The target is a Rap1a immunity protein domain-containing protein from Alphaproteobacteria. The site combines a loop segment with helices that carry both hydrophobic and charged side chains.

Target sequence: MMKFNKSLFCMVLTLSAQGLQAQDSEGMKLTSDGRFPMVEELCGLVIGDAFAKLTMLKRQNGSPMSEVMADALDADKTFGLSGTMREMVIDAYERPRFSTKEHRERAVADFANEWMLSCYKAQR

Starting binder, a nanobody (VHH): QVQLQESGGGLVQAGGSLRLSCAASGSTELIGSMGWYRQAPGKEREFVAGIIGRVITKYADSVKGRFTISRDNDTVYLQMNSLKPEDTAVYYCAATDKFLLDRPGAVNYWGQGTQVTVSS

Computed backbone of the complex, before any changes:
């Protein structure tokens, strides 16, 4: 079984910083002005709030993995994330689904926090 | 099941402003992205603006700098400034459980539309 290495997540995001600035005129932007986000914006609002939260929400609500992965690959291509979203979906589907609303919400928050933490560690 | 209700359309002079609102109701916990499309008579429905979460935005080139999308929980807003006669269309709210909604096939839910008419 291949384990996700969040240290590679760090490498990918660091190397992608220059590429993301070059793409501001053609697609969705990580920030409203098209600049590469500061660490708090990248890790908190983009990775944690926008991407990780939605990814685990879909997992907890029973979305087919194939649908979530297709969307994630589109996001990787659109934002130049070098497979980060692919790995995020894999991570989400390795985790348990819960039957109660309270436990599903906790799973979403914990997943977002873990990805946020990995993002901050990657930016040191 | 999600229902989308637009409001804020109407008649405005060129150079004026309008603010559209769209409230989502029903099973909204799965909505990841919301946005706006528009359709002028005799034309295909086209993407106007979209927002993922609260911060990741995209705009059609024809509206950049004039339109601003924002989201507060399950309500999305479109502030339309410096309106031109070419902006005349029916504006449709769109929502999806996908990351991107900048193509019609990605949209899960459509509103019934609100007319915006910009007179010269």
């Amino acid at each position: 079984m291949m384990k996700f290495n969040k240290s590679l997540f760090c490498m990918v995001l660091t190397l992608s910083a220059q590429g993301l600035q070059a793409q501001d005129s053609e697609g969705m932007k990580l920030t409203s002005d098209g600049r590469f986000p500061m660490v708090e914006e990248l890790c908190g609002l983009v990775i944690g709030d926008a991407f990780a939260k939605l990814t685990m929400l879909k997992r907890q609500n029973g979305s087919p993995m194939s649908e979530v992965m297709a969307d994630a690959l589109d996001a990787d291509k659109t934002f130049g994330l070098s497979g980060t979203m692919r790995e995020m979906v894999i991570d989400a589907y390795e985790r348990p689904r819960f039957s109660t609303k309270e436990h599903r919400e906790r799973a979403v928050a914990d997943f977002a926090n873990e990805w946020m933490l990995s993002c901050y560690k990657a930016q040191r | 099941q999600v229902q989308l209700q637009e409001s804020g359309g109407g008649l405005v002079q060129a150079g004026g402003s309008l603010r559209l609102s769209c409230a989502a109701s029903g099973s909204t916990e799965l909505i990841g992205s919301m946005g706006w499309y528009r359709q002028a008579p005799g034309k295909e429905r086209e993407f106007v603006a979209g927002i993922i979460g609260r911060v990741i935005t995209k705009y059609a080139d024809s509206v950049k700098g004039r339109f601003t999308i924002s989201r507060d929980n399950d309500t999305v807003y479109l502030q339309m400034n410096s309106l031109k006669p070419e902006d005349t269309a029916v504006y449709y709210c769109a929502a999806t459980d996908k990351f991107l909604l900048d193509r019609p096939g990605a949209v899960n839910y459509w509103g019934q539309g609100t007319q915006v008419t910009v007179s010269s």

All structures and binding outcomes here are computed, not measured. Numbering runs sequentially along each chain, without an antibody scheme.

## Design 1: F99G

Phe99 in the binder's CDR3 sits among target Phe51, Leu54, Asp71, Ala72 and Met85. With glycine there, the design scores far below the start. No reliable binding pose emerges, which suggests that the ring anchors the binder in this mostly hydrophobic pocket.

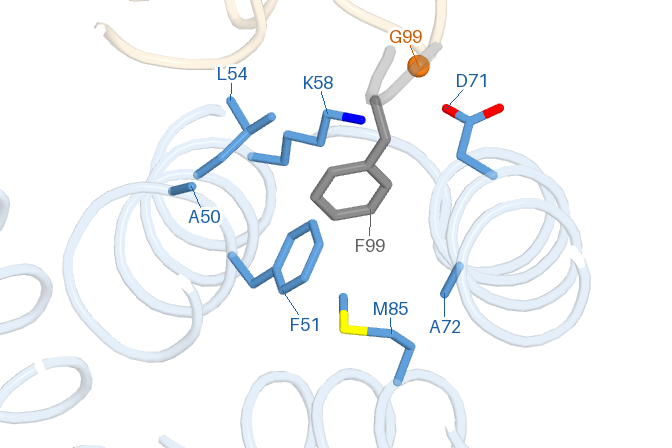
F99G laid onto the starting pose (old side chain gray, new orange), with target residues in blue, including Phe51, Leu54 and Met85. Throughout, dashed lines are the polar contacts of just the one model drawn; the description keeps to bonds found in a majority of the models.

## Design 2: T57A+K58Y+K98F+L100G

In CDR2, Thr57 grazes the target loop and Lys58 touches its Met28. In CDR3, Lys98 meets target Asp71, and Leu100 meets target Met28 and Asp74. The predicted effect is strongly negative. The binder cannot be placed with confidence, and no single change can be blamed.

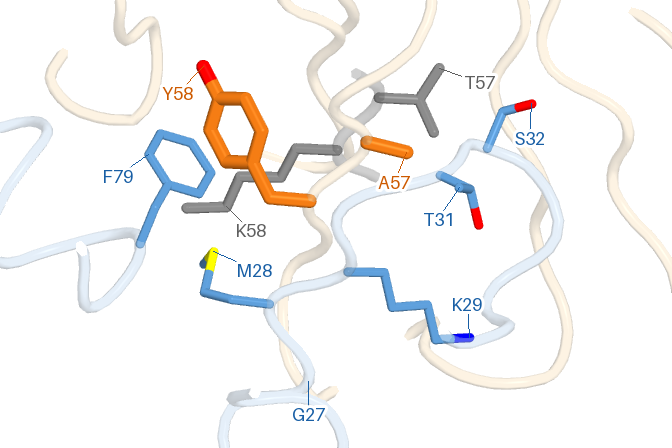
T57A and K58Y, with target Met28, Lys29 and Ser32.

## Design 3: R54E+I56V+D97E+K98F

Binder Arg54 forms a salt bridge with target Asp49, and Ile56 lies against target Val46, Phe51 and Phe79. Binder Asp97 has a backbone hydrogen bond to target Lys58, while Lys98 touches target Asp71. The set is predicted to be neutral, so the start stays.

The salt bridge goes, Val56 trades target Phe51 for Leu30, Glu97 keeps the backbone bond, and Phe98 touches target Glu67 and Asp71. The bridge appears dispensable, though compensation is possible.

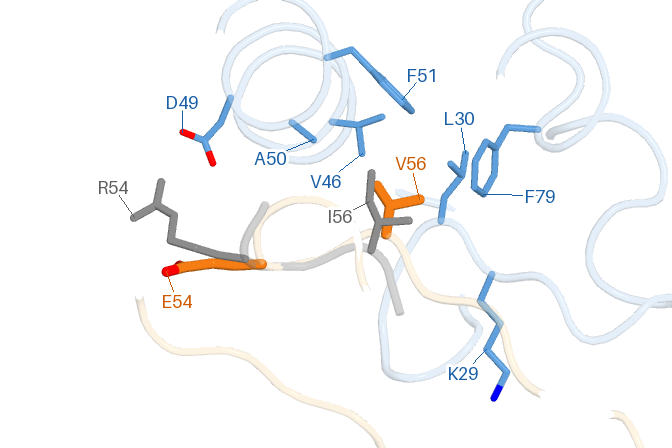
I56V and R54E, with target Val46, Asp49 and Phe79.

## Design 4: F99W

Tryptophan replaces the binder's phenylalanine in the pocket around target Phe51, Leu54 and Met85. This scores above the start and becomes the best design so far. Trp99 keeps the old contacts, reaches target Thr55 and Lys58, and hydrogen-bonds to the backbone of target Ala50. The larger indole probably fills the pocket better, and it offers an NH donor that phenylalanine lacks.

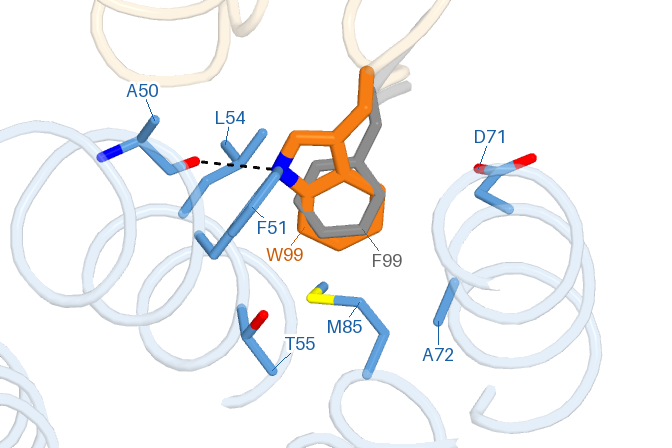
F99W, with target Ala50, Phe51, Thr55 and Met85.

## Design 5: L30W

Leu30 in CDR1 rests on target Leu57 and Asn61. Tryptophan is predicted to be beneficial and is carried forward with F99W. It keeps both contacts and takes over target Lys58 from Trp99, while binder Arg103 gains a hydrogen bond to target Thr78. The broad ring likely covers more of the helix surface.

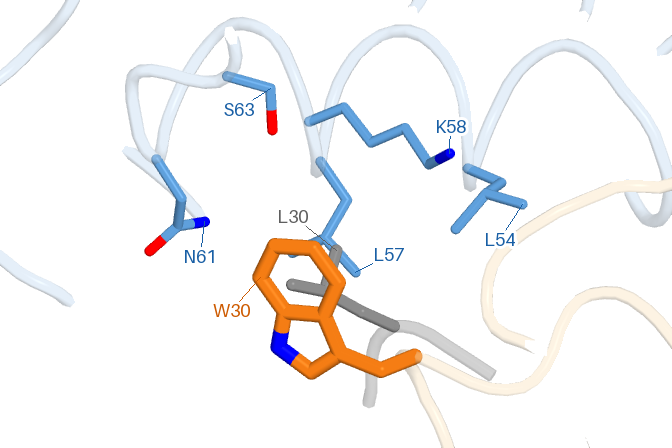
L30W, with target Leu57, Lys58 and Asn61.

## Design 6: K98F

Binder Lys98, which lies against target Asp71, now changes alone. The result scores far below the best design so far. Phe98 still touches Asp71, and binder Asp97 and Trp99 gain polar contacts, but Leu100 loses target Phe79 and Arg103 its bond to target Thr78.

Losing a positive charge beside an aspartate may hurt. However, K98F was part of the neutral set in design 3, so its cost seems to depend on context.

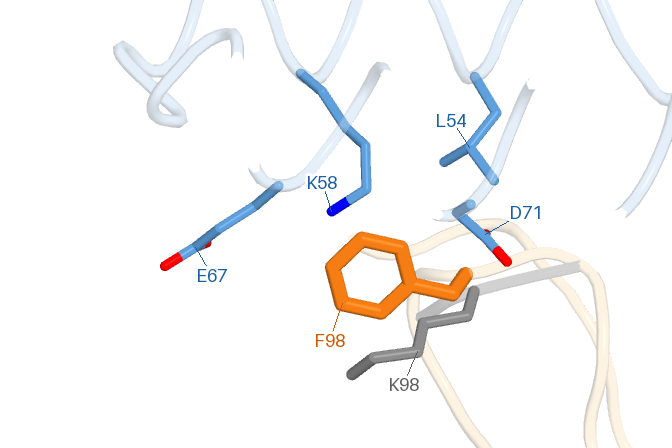
K98F, with target Glu67 and Asp71.

## Design 7: E29D+G32A+G53F+K58Y

Binder Glu29 and Lys58 touch target Leu57 and Met28 respectively, while Gly32 and Gly53 only brush target Leu54 and Ala50. Together the changes are predicted to be strongly deleterious.

Ala32 meets target Leu54, Phe53 meets target Asp49 and Ala50, and Tyr58 moves to target Phe79. Asp29 loses steady contact, and Trp30 loses target Leu57 and Asn61. Added bulk at the glycines may displace CDR1.

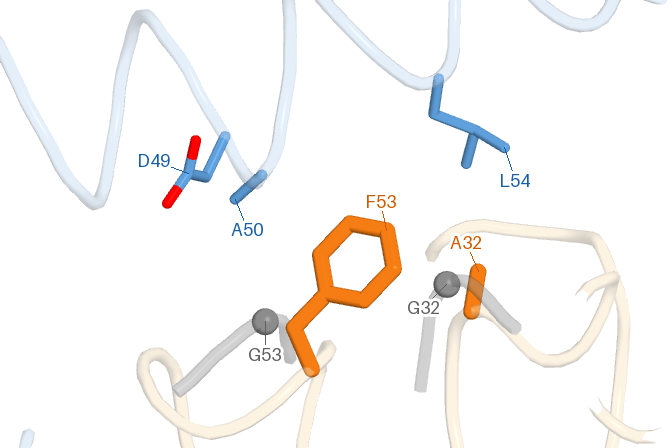
G53F and G32A, with target Asp49, Ala50 and Leu54.

## Design 8: L100N

Binder Leu100 leans on target Asp74, Thr78 and Phe79. Asparagine scores about level with it and is not kept. Asn100 hydrogen-bonds to Asp74 and Thr78, while binder Arg103 loses its own bond to Thr78. The new polar contacts may simply offset what is lost.

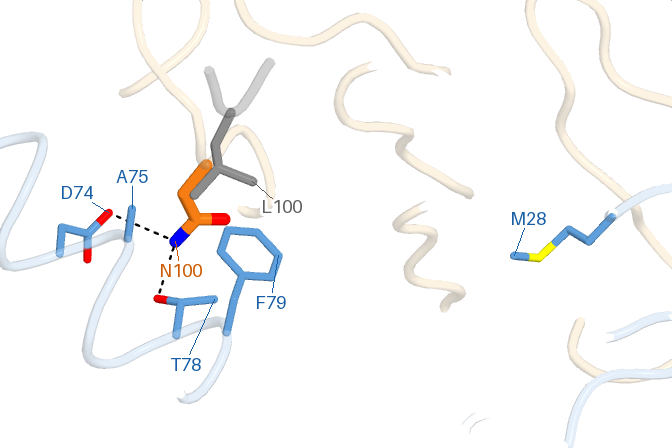
L100N, with target Asp74, Thr78 and Phe79.

## Design 9: I56R+Y59W+D97E+W99F

Binder Ile56 sits among target Leu30, Val46, Phe51 and Phe79. Binder Tyr59 has no lasting contact, Asp97 bonds to target Lys58, and Trp99 fills the pocket. The predicted effect is large and negative.

Arg56 leaves the hydrophobic patch for target Ser32, Trp59 touches the same loop, Glu97 keeps its bond, and Phe99 lacks the bond to target Ala50. Undoing F99W probably contributes, as may putting a charge at an oily patch.

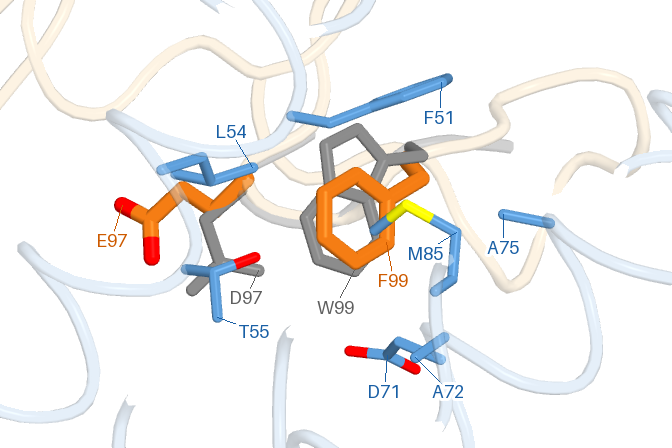
W99F and D97E, with target Phe51, Leu54 and Asp71.

## Design 10: T57I+W99Y+L100K+R103Q

Binder Thr57 pairs backbone to backbone with target Lys29, and Trp99 occupies the pocket. Binder Leu100 and Arg103 both contact target Asp74 and Thr78. This design scores far below the best so far and yields no dependable pose. Disturbing three CDR3 contact residues at once is a plausible cause.

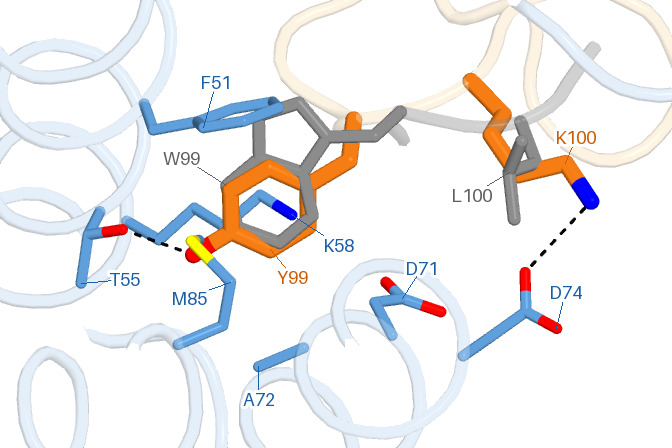
W99Y and L100K, with target Phe51, Asp71 and Asp74.

## Design 11: I52V

Ile52 in CDR2 touches target Phe79. Shortening it is predicted to be neutral, and isoleucine stays. Val52 still reaches Phe79, so the smaller hydrophobic side chain seems sufficient, although binder Thr57 slips off target Ser32.

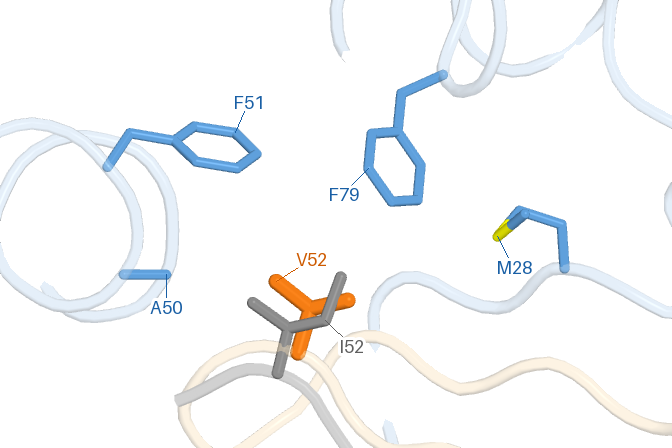
I52V, with target Phe51 and Phe79.

## Design 12: T57A

Binder Thr57 touches target Ser32 and shares a backbone hydrogen bond with target Lys29. Alanine scores about the same and is not adopted. The Ser32 contact goes but the bond remains, suggesting that the threonine side chain adds little.

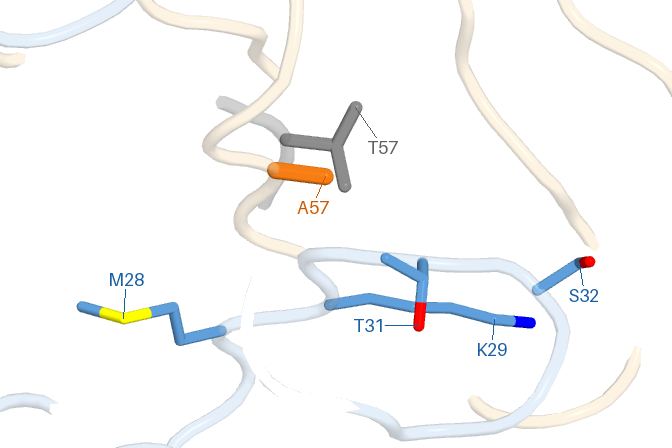
T57A, with target Lys29 and Ser32.

## Design 13: R103K

Arg103 in CDR3 makes a salt bridge with target Asp74 and a hydrogen bond to target Thr78. The predicted effect of lysine is negative. Lys103 holds no steady contact despite having the same charge, so arginine's reach and multiple hydrogen-bond donors probably matter.

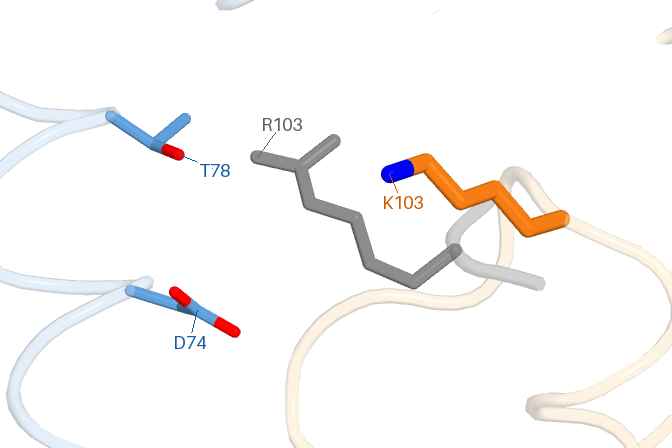
R103K, with target Asp74 and Thr78.

## Design 14: W30H+I52Y+G53I+T57V

Binder Trp30 covers target Leu57, Lys58 and Asn61. In CDR2, Ile52 touches target Phe79, Gly53 skims target Ala50, and Thr57 pairs with the target loop. The combination is predicted to be strongly deleterious.

His30 retains only Leu57, Tyr52 leaves Phe79 for target Ala50 and Leu54, Ile53 presses on Ala50, and Val57 keeps the backbone bond. New polar contacts elsewhere apparently cannot offset the lost packing at positions 30 and 52, though neither change is isolated.

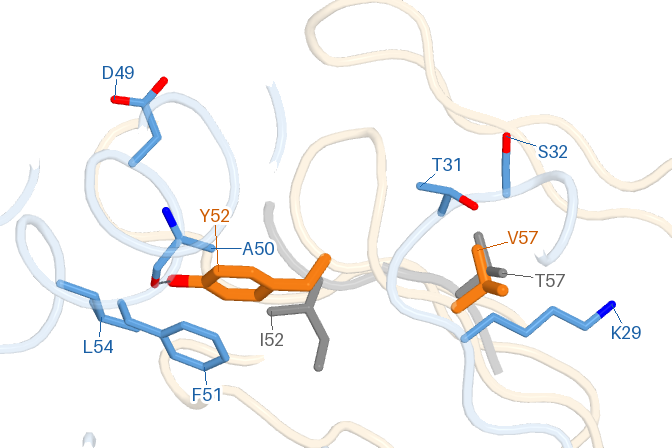
T57V and I52Y, with target Lys29, Ala50 and Leu54.

## Design 15: V55M+T57Q+K58T+R103N

Binder Val55 bonds to the backbone of target Ser32 and touches target Leu45. Binder Thr57 and Lys58 lie along the target loop, and Arg103 holds target Asp74 and Thr78. The design scores below the best so far.

Met55 packs more widely but loses the backbone bond, Gln57 and Thr58 keep their loop contacts, and Asn103 disengages. Given design 13, losing the arginine likely contributes.

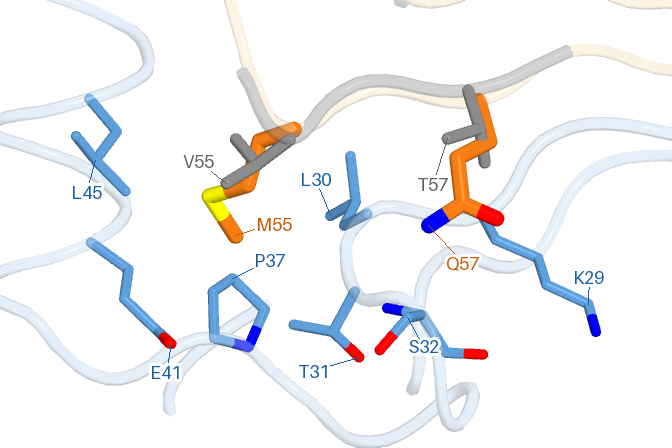
V55M and T57Q, with target Lys29, Ser32 and Leu45.

## Design 16: G53A+T57A+L100N+D102S

Binder Gly53 grazes target Ala50, Thr57 contacts target Lys29 and Ser32, and Leu100 rests on target Asp74, Thr78 and Phe79. Binder Asp102 has no steady partner on the target. The predicted effect is positive, and all four changes are kept.

Ala53 reaches target Leu45, Ala57 touches Ser32 without the Lys29 bond, and Ser102 stays unengaged. Asn100 hydrogen-bonds to Asp74 and Thr78 while retaining Phe79. Binder Val55 gains a backbone bond to target Thr31, though Arg54 loses its salt bridge and Arg103 its bond to target Thr78. Since T57A and L100N were each neutral alone, the gain may come from G53A, D102S or the combination.

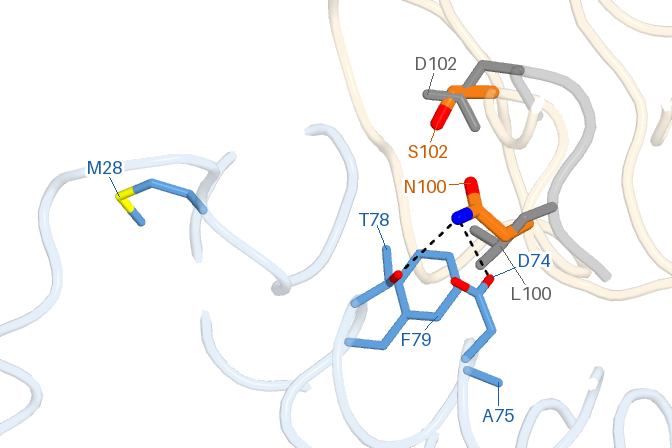
L100N and D102S, with target Asp74, Thr78 and Phe79.

## What the target wants

The best design overall is design 16, which carries L30W+G53A+T57A+F99W+L100N+D102S. It scores far above the start, and its interface is predicted with confidence.

Final sequence: QVQLQESGGGLVQAGGSLRLSCAASGSTEWIGSMGWYRQAPGKEREFVAGIIARVIAKYADSVKGRFTISRDNDTVYLQMNSLKPEDTAVYYCAATDKWNLSRPGAVNYWGQGTQVTVSS

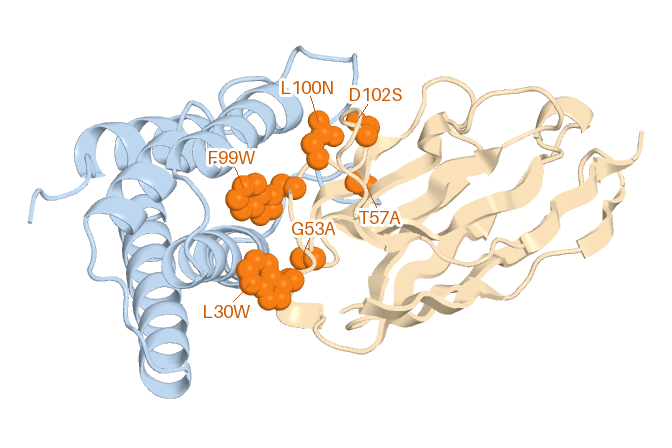
The final complex, with the target pale blue, the binder pale orange and side chains that differ from the start as orange spheres.

The predictions favor tryptophan at binder position 99, filling the pocket at target Phe51, Leu54 and Met85 and bonding to the Ala50 backbone. They favor another at position 30, over target Leu57, Lys58 and Asn61. In CDR2, they support aliphatic residues at 52 and 56 against target Phe51 and Phe79, a small residue at 53, and backbone pairing between Val55 and the target loop. Facing target Asp71 and Asp74, they favor keeping binder Lys98 and Arg103, with leucine or asparagine at 100.

The clearest changes to avoid are F99G, R103K and, with both tryptophans present, K98F. Bulk at binder position 53 and charge at 56 also look unfavorable for predicted binding, but that evidence comes only from combined changes.